Side-chain recognition between a minibinder and a PilZ domain-containing protein

A phenylalanine projects from a strand of the target, a PilZ domain-containing protein from Eubacteriales, and is the most distinctive residue of its binding site. An isoleucine, a proline and several leucines extend the nonpolar surface, while arginines add positive charge. The binder is a 72-residue minibinder, altered here by a script. All structures and binding effects described below are computed, and none has been measured.

Target sequence: MLERQIKPEGGVVYCDLGKLCPEAGQIIDCSMTLAGVLPERRVALAAELMDGDTCLGARLFTIPPHHEGAAADLRLTGLRFYLPQGADHPLTLRADAHYVDRNERCLLPEP

Starting binder sequence: HYRGKYFLERIDKDGEIYTRRITREEAEALIEAFEEDEDGFLVVLESKVDDGTYYYYIFESKDYKYTIYYFV

A model of the two together, with the target as the first chain:
Amino acid sequence: MLERQIKPEGGVVYCDLGKLCPEAGQIIDCSMTLAGVLPERRVALAAELMDGDTCLGARLFTIPPHHEGAAADLRLTGLRFYLPQGADHPLTLRADAHYVDRNERCLLPEP
Amino acid sequence: HYRGKYFLERIDKDGEIYTRRITREEAEALIEAFEEDEDGFLVVLESKVDDGTYYYYIFESKDYKYTIYYFV
């Protein structure tokens, strides 16, 4: 399980999950920290599991505002990807986050 | 302020956001249903602050998104 930090508007973060050649049918369970989230702000987050330049899976969601008086770190767990086929390369998780005013998508750029 | 209060956010296919307060019992039942639903996925976020912890249970399927969140 990998402990990486991303920040809203902080640019795309890449996390090398190590030299794994997962078998077909395995579940890849990831975690990360979304750091420094301003209060009263909604965040759109995108994460993709990569085998080289091939996207094996993507998760896109938004996070309701928190109501603390200061920035807070949010630990994300349960980010799981099913692999119906095995992978040929070490896996990378790439992620990005943006502040949004409504349910807007955060899309990762082409690799 | 928000301690002990549970909220359900629903986002419809047009992107409109609806939030209502729910009971703890309703939240627990929905989380259990989300965990058992193979047609979508559930993400859990937590944030510890000075006097408590926020939890977010974000369930997304093809057509809709639900988030249960609360502070304890």
């Amino acid at each position: 399980m990998l402990e990486r930090q991303i920040k809203p508007e902080g640019g795309v973060v890449y996390c090398d999950l190590g030299k794994l050649c997962p078998e077909a049918g395995q579940i890849i369970d990831c975690s990360m920290t979304l750091a420094g989230v301003l209060p009263e702000r909604r965040v759109a987050l995108a994460a993709e599991l990569m085998d080289g330049d091939t996207c094996l899976g993507a998760r896109l969601f938004t996070i309701p505002p928190h109501h603390e008086g200061a920035a807070a770190d949010l630990r994300l767990t349960g980010l799981r990807f099913y692999l119906p086929q095995g992978a040929d390369h070490p896996l990378t998780l790439r992620a990005d986050a943006h502040y949004v005013d409504r349910n807007e998508r955060c899309l990762l750029p082409e690799p | 302020h928000y301690r002990g209060k549970y909220f359900l956010e629903r986002i419809d296919k047009d992107g409109e956001i609806y939030t209502r307060r729910i009971t703890r019992e309703e939240a627990e039942a929905l989380i259990e249903a989300f965990e058992e639903d193979e047609d979508g996925f559930l993400v859990v976020l937590e944030s510890k602050v000075d006097d408590g912890t926020y939890y977010y249970y974000i369930f997304e399927s093809k057509d809709y998104k639900y988030t249960i969140y609360y502070f304890v």

In the starting design, the binder's third strand pairs its backbone at V44 and E46 with target T77 and R75. Binder V43 and I58 lie against the phenylalanine, target F61, and binder E9 forms a salt bridge with target R42. Each mutant is made from the running best, initially this design, and replaces it only by outperforming it.

The mutant I11T/S47I underperforms the starting design in silico. On the binder's first strand, threonine loses the contact that I11 makes with target N103. On the third, I47 reaches target I63 but gives up the serine's hydrogen bond to the backbone of target D73. The added nonpolar contact apparently fails to repay the losses.

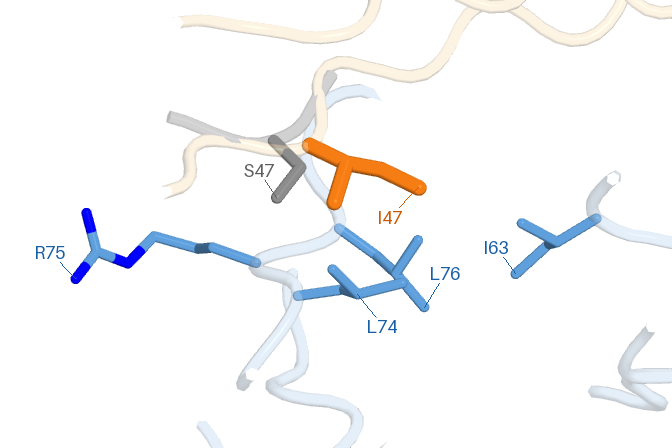
S47I is shown near target I63, L74, R75 and L76, with the old binder laid onto the new pose, the old side chain gray, the new one orange and target residues blue. Here and below, any dashes link polar atoms that lie close in one sampled model; the discussion ignores those that don't recur across predictions.

F41Y/S47L is predicted to improve binding. Binder Y41 keeps the phenylalanine's contact with target R59, adds L79 and R80, and hydrogen-bonds to the target backbone at G78 and R80. Farther along the third strand, L47 trades the serine's hydrogen bond for packing against target H66 and A72, while retaining L74. A ring that can hydrogen-bond and a larger nonpolar side chain may both help, and both are carried forward.

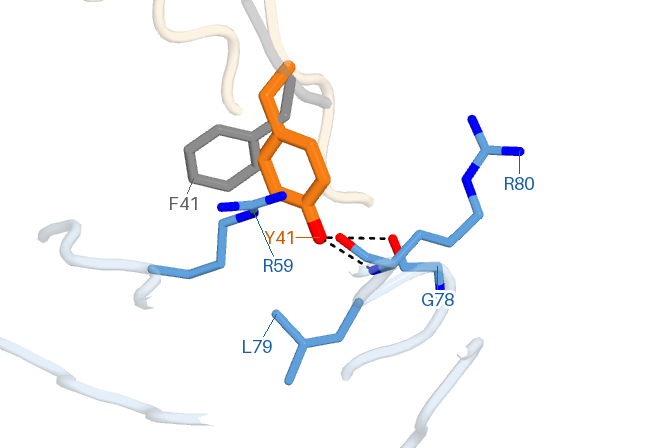
F41Y is shown with target R59, G78, L79 and R80.

L42Q/E60I underperforms the new running best in silico. Binder position 42 only grazes target G78 with either side chain. On the fourth strand, I60 gains contact with target F61, but binder Y41 and Y54 lose their hydrogen bonds to the target backbone at R80 and H67. The local gain may come at the expense of the fit elsewhere.

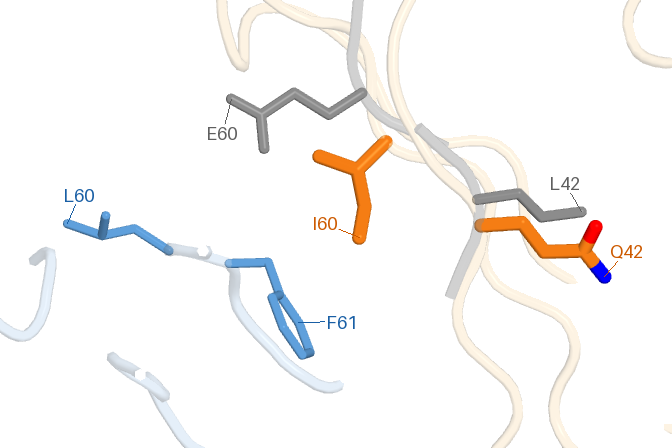
E60I and L42Q are shown with target L60 and F61.

E9F/V43S is predicted to impair binding severely. Binder F9 rests on target T62 and cannot replace the salt bridge to R42. The small, polar S43 loses the valine's hold on target F61 and L76, and the adjacent backbone bond from binder V44 to target T77 disappears. Either the lost charge pair or the lost packing could be responsible.

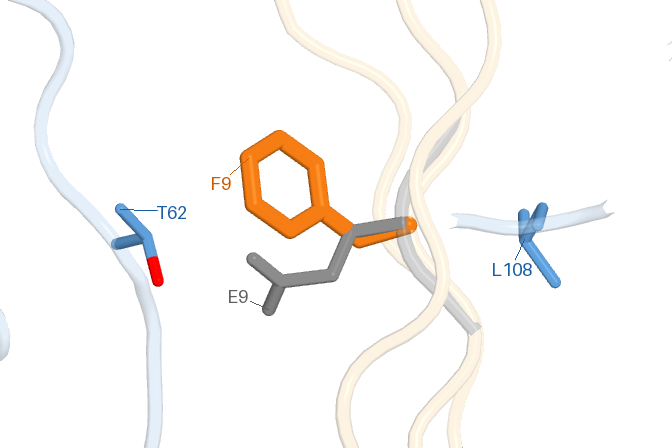
E9F is shown with target T62 and L108, the old binder laid onto the new pose.

E46I/Y54N underperforms by a wide margin in silico. In the running best, binder E46 pairs with the backbone of target R75, while Y54, on the fourth strand, lies against target H66 and bonds to the backbone of H67. The mutant cannot be placed reliably on the target, so its contacts offer no explanation.

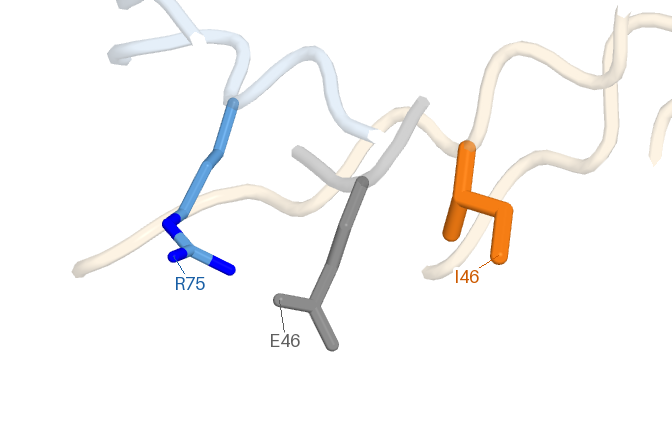
E46I is shown with target R75, the mutant laid onto the earlier design's pose.

V43F/Y56I is predicted to impair binding greatly. Binder F43 meets target R59 instead of F61 and L76, and the neighboring backbone bond to target T77 is lost, suggesting that the ring does not fit where valine sits. On the fourth strand, I56 still touches target P64 but lacks the tyrosine's hydrogen bond to that residue and its contact with target I63.

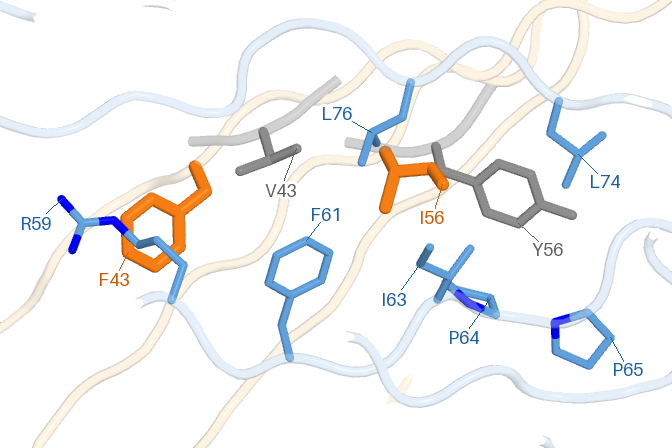
Y56I and V43F are shown with target R59, F61, I63, P64 and L76.

In silico, E46I/L47F underperforms the running best. Binder I46 preserves the bond to target R75, which involves only backbone atoms. F47 keeps the leucine's partners and adds target E68, but binder Y54 lets go of target H66 and H67, and binder Y56 loses its hydrogen bond to target P64. The larger ring may crowd these tyrosines.

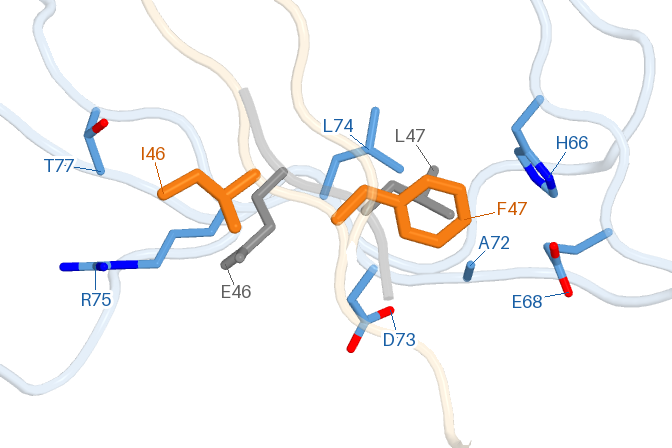
L47F and E46I are shown with target H66, E68, A72, L74 and R75.

Y41F/L47V is predicted to impair binding. Without its hydroxyl, binder residue 41 still touches target R59 and L79 but no longer bonds to the backbone of G78 and R80. The shorter V47 does not reach target A72. Both changes remove contacts gained with F41Y/S47L, so their shares in the outcome remain unresolved.

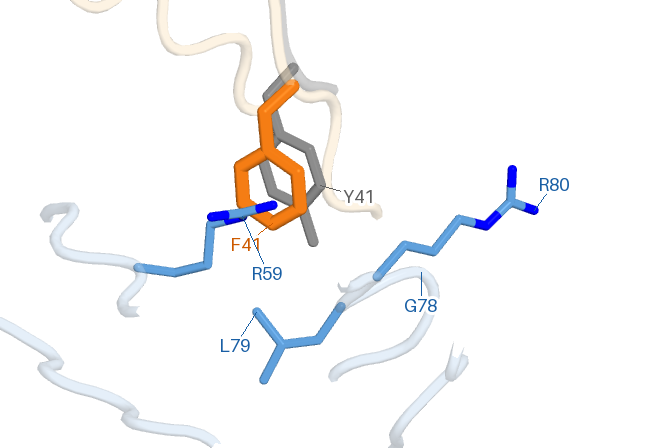
Y41F is shown with target R59, G78, L79 and R80.

E9S/V49M markedly underperforms in silico. Binder S9, short and uncharged, loses the salt bridge to target R42 and finds no lasting partner. On the third strand, M49 settles against target E68, which the valine only brushes, while binder Y2 and Y54 lose their packing on target H67 and H66. The missing charge is a plausible cause, as is extra bulk beside this target loop.

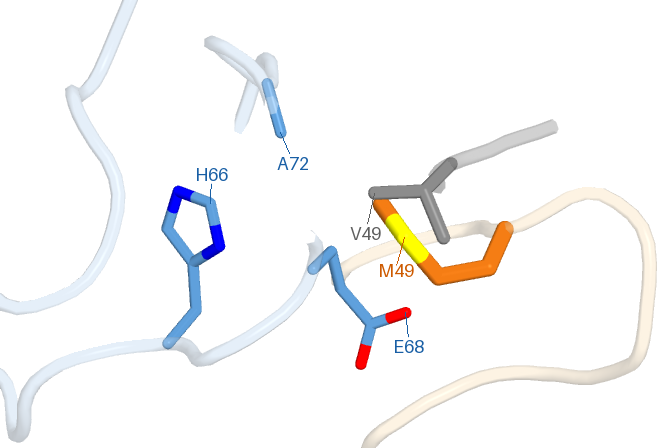
V49M is shown with target H66, E68 and A72.

Y41D/Y69I is predicted to impair binding. Binder D41 forms a salt bridge with target R59 but forfeits the tyrosine's contacts with G78, L79 and R80. On the fifth strand, I69 touches target P64 as the tyrosine does. A charge pair at position 41 seems not to make up for the ring and hydroxyl, although Y69I may contribute.

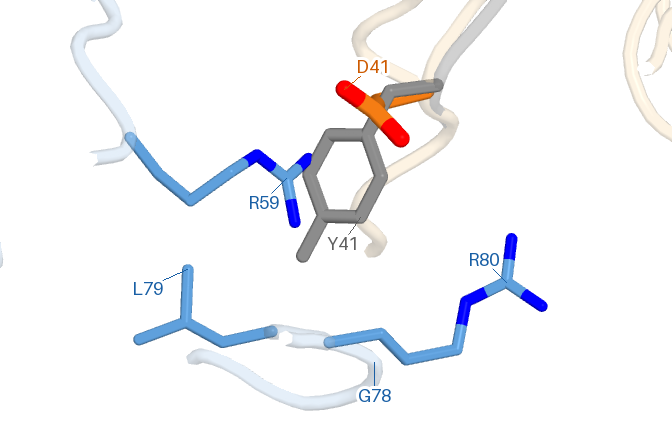
Y41D is shown with target R59, G78, L79 and R80.

V44R/V49T outperforms the running best in silico. Binder R44 keeps the backbone pairing with target T77, and T49, similar in size to valine, only skims target A72. The contacts do not explain the gain, though polar side chains may suit positions that do so little packing against the target. Both changes join the running best.

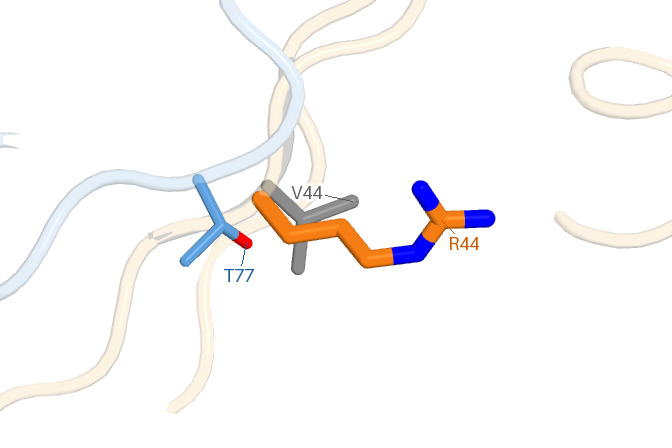
V44R is shown with target T77.

L47I/E60Q is predicted to impair binding sharply. Binder I47 touches target H66, A72 and L74, just as leucine does, and Q60 gains a hydrogen bond to the backbone of target L60, which the glutamate hardly reaches. These contacts leave the loss unexplained. Branching nearer the backbone at position 47 may matter, as may the removal of an acid near an arginine-rich site.

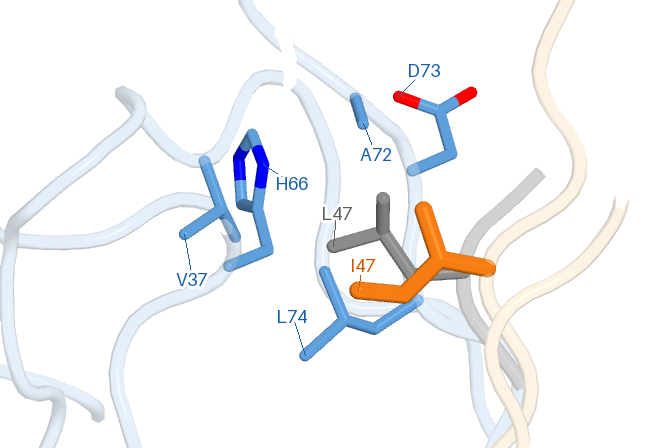
L47I is shown with target V37, H66, A72, D73 and L74.

E9M/T49Y underperforms heavily in silico. Binder M9 lies on target P64 and makes no salt bridge with R42. Y49 gains a hydrogen bond to target H66 and packing on E68 and A72, while binder Y56 loses its bond to target P64. As in E9S/V49M, more contact at position 49 accompanies a lost charge at position 9, and the effects cannot be separated.

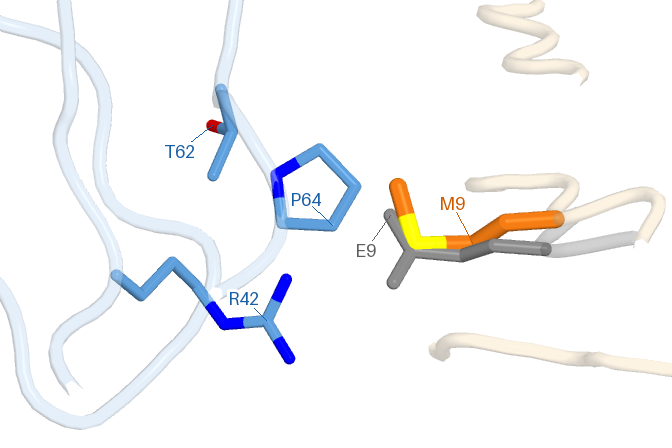
E9M is shown with target R42, T62 and P64.

I11S/Y41E is predicted to impair binding strongly. Binder S11 adds a hydrogen bond to target N103, and E41 replaces ring packing on target R59 with a salt bridge. The binder shifts, gaining polar contacts at target R102 and N103 but losing packing on L74 and L76 and the backbone bond to T77. The new polar pairs appear a poor exchange for a well-seated third strand.

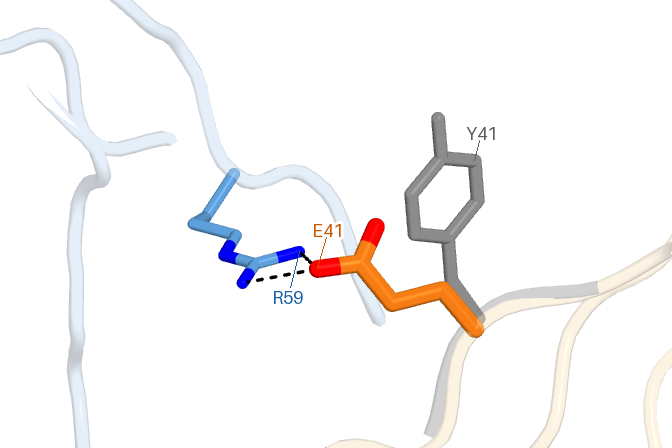
Y41E is shown with target R59, the old binder laid onto the new pose.

In silico, V43N/K65F greatly underperforms the running best. The polar N43 gives up the valine's packing on target F61 and L76, and binder L45 loses target L74. On the fifth strand, F65 is, like the lysine, scarcely in contact with the target. An amide facing a nonpolar patch is the likelier cause, though it is not tested alone.

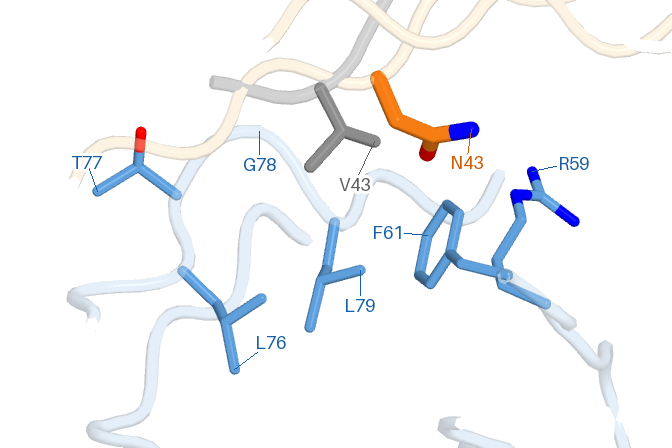
V43N is shown with target R59, F61, L76, G78 and L79.

A27G/R44W is predicted to impair binding. Binder W44 retains the backbone pairing and adds packing on target T77, G78 and R80, while position 27, in the binder's helix, has no stable target contact before or after. The contacts do not account for the result. Glycine may loosen the helix, or arginine may suit position 44 better than a large ring does.

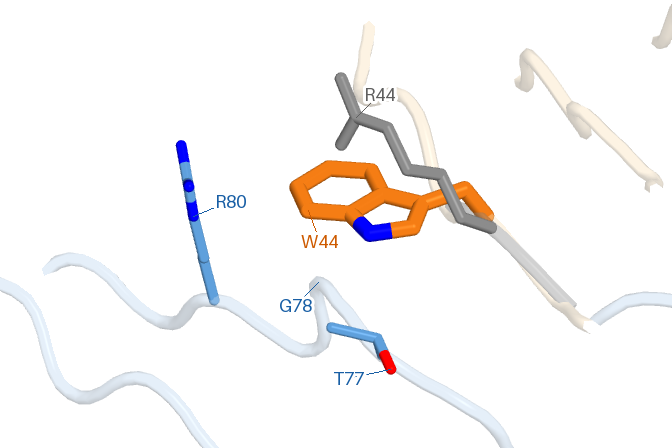
R44W is shown with target T77, G78 and R80.

Y54T/K65Q is predicted to improve binding. Where the lysine only grazes the target, binder Q65 rests on target F61 and hydrogen-bonds to both the backbone and side chain of T62. T54 surrenders the tyrosine's contacts with target H66 and H67, which are evidently dispensable in this setting. The amide's match to the target strand is the likelier source of the gain, but the changes come together and both are kept.

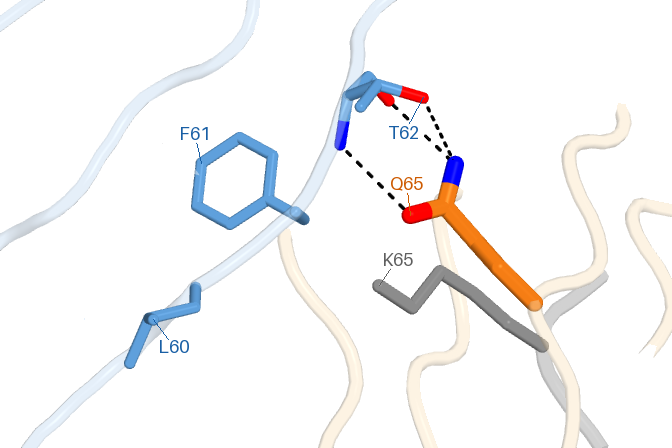
K65Q is shown with target L60, F61 and T62.

E9Q/G15Y underperforms this running best in silico. Binder Q9 reduces the salt bridge with target R42 to a hydrogen bond and loses contact with P64. On the second strand, Y15 reaches target R102, whereas glycine only brushes N103. Since glutamine has nearly the shape of glutamate, the result suggests that the charge matters, though G15Y could share the cost.

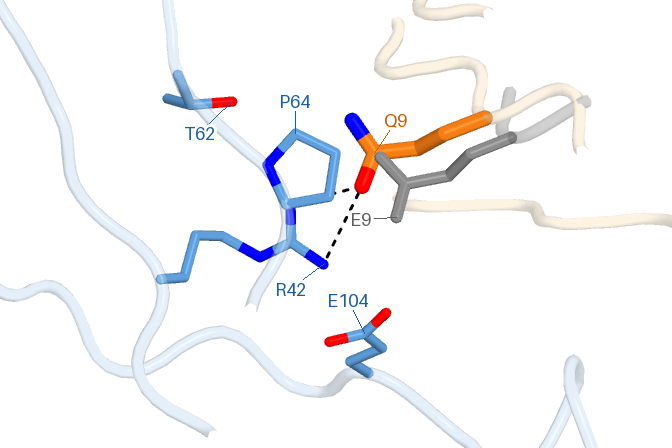
E9Q is shown with target R42, T62, P64 and E104.

V43W/I58N is predicted to impair binding severely. Binder W43 stays on target F61 and exchanges L79 for L76. On the fourth strand, N58 loses the isoleucine's packing on target F61 and I63. Hydrogen bonds from binder Y41 to target L60 and from binder Q65 to the side chain of target T62 also vanish. Added bulk and added polarity may both disturb the fit around target F61.

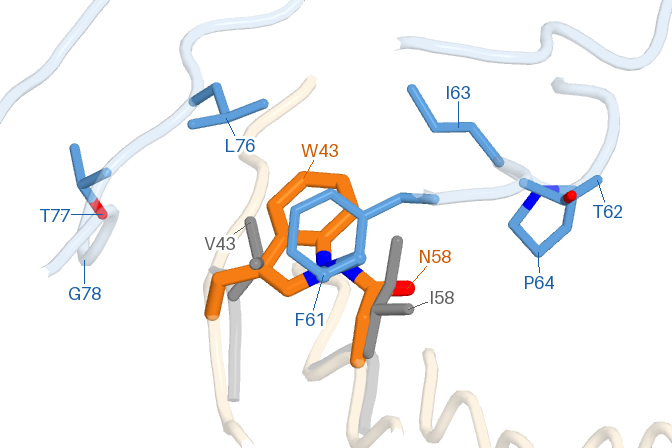
V43W and I58N are shown with target F61, T62, I63, P64 and L76.

The best design overall carries F41Y/V44R/S47L/V49T/Y54T/K65Q. It far outperforms the starting design in silico, and its interface is predicted with confidence.

Final binder sequence: HYRGKYFLERIDKDGEIYTRRITREEAEALIEAFEEDEDGYLVRLELKTDDGTTYYYIFESKDYQYTIYYFV

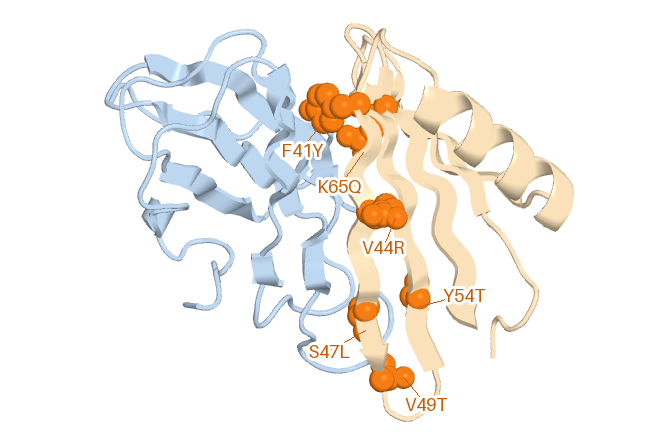
The whole final complex is shown with the target pale blue, the binder pale orange and the side chains that differ from the start as orange spheres.

Against this target, the predictions favor a binder strand that pairs with the backbone of target R75 and T77 and presents moderately sized aliphatic side chains. Binder V43 and I58 meet target F61, binder L45 covers target I63, L74 and L76, and binder L47 lies by target H66, A72 and L74. Around them, the favored binder residues are an acid at position 9 for target R42, tyrosines at 41 and 56 for target R59 and P64, and a glutamine at 65 for target T62. Binder E60, paired with target R105 in the final model, also appears worth keeping, while arginine at 44 and threonines at 49 and 54 are accommodated.

Because every mutant carries two changes, each preference is an inference. The predictions most consistently disfavor removing the charge at binder position 9 and placing polar or aromatic residues at 43. They also weigh against acids at 41, replacements for leucine at 47, bulky residues at 49 and neutral ones at 60. Throughout, they favor keeping the paired strand seated over adding contacts at its expense.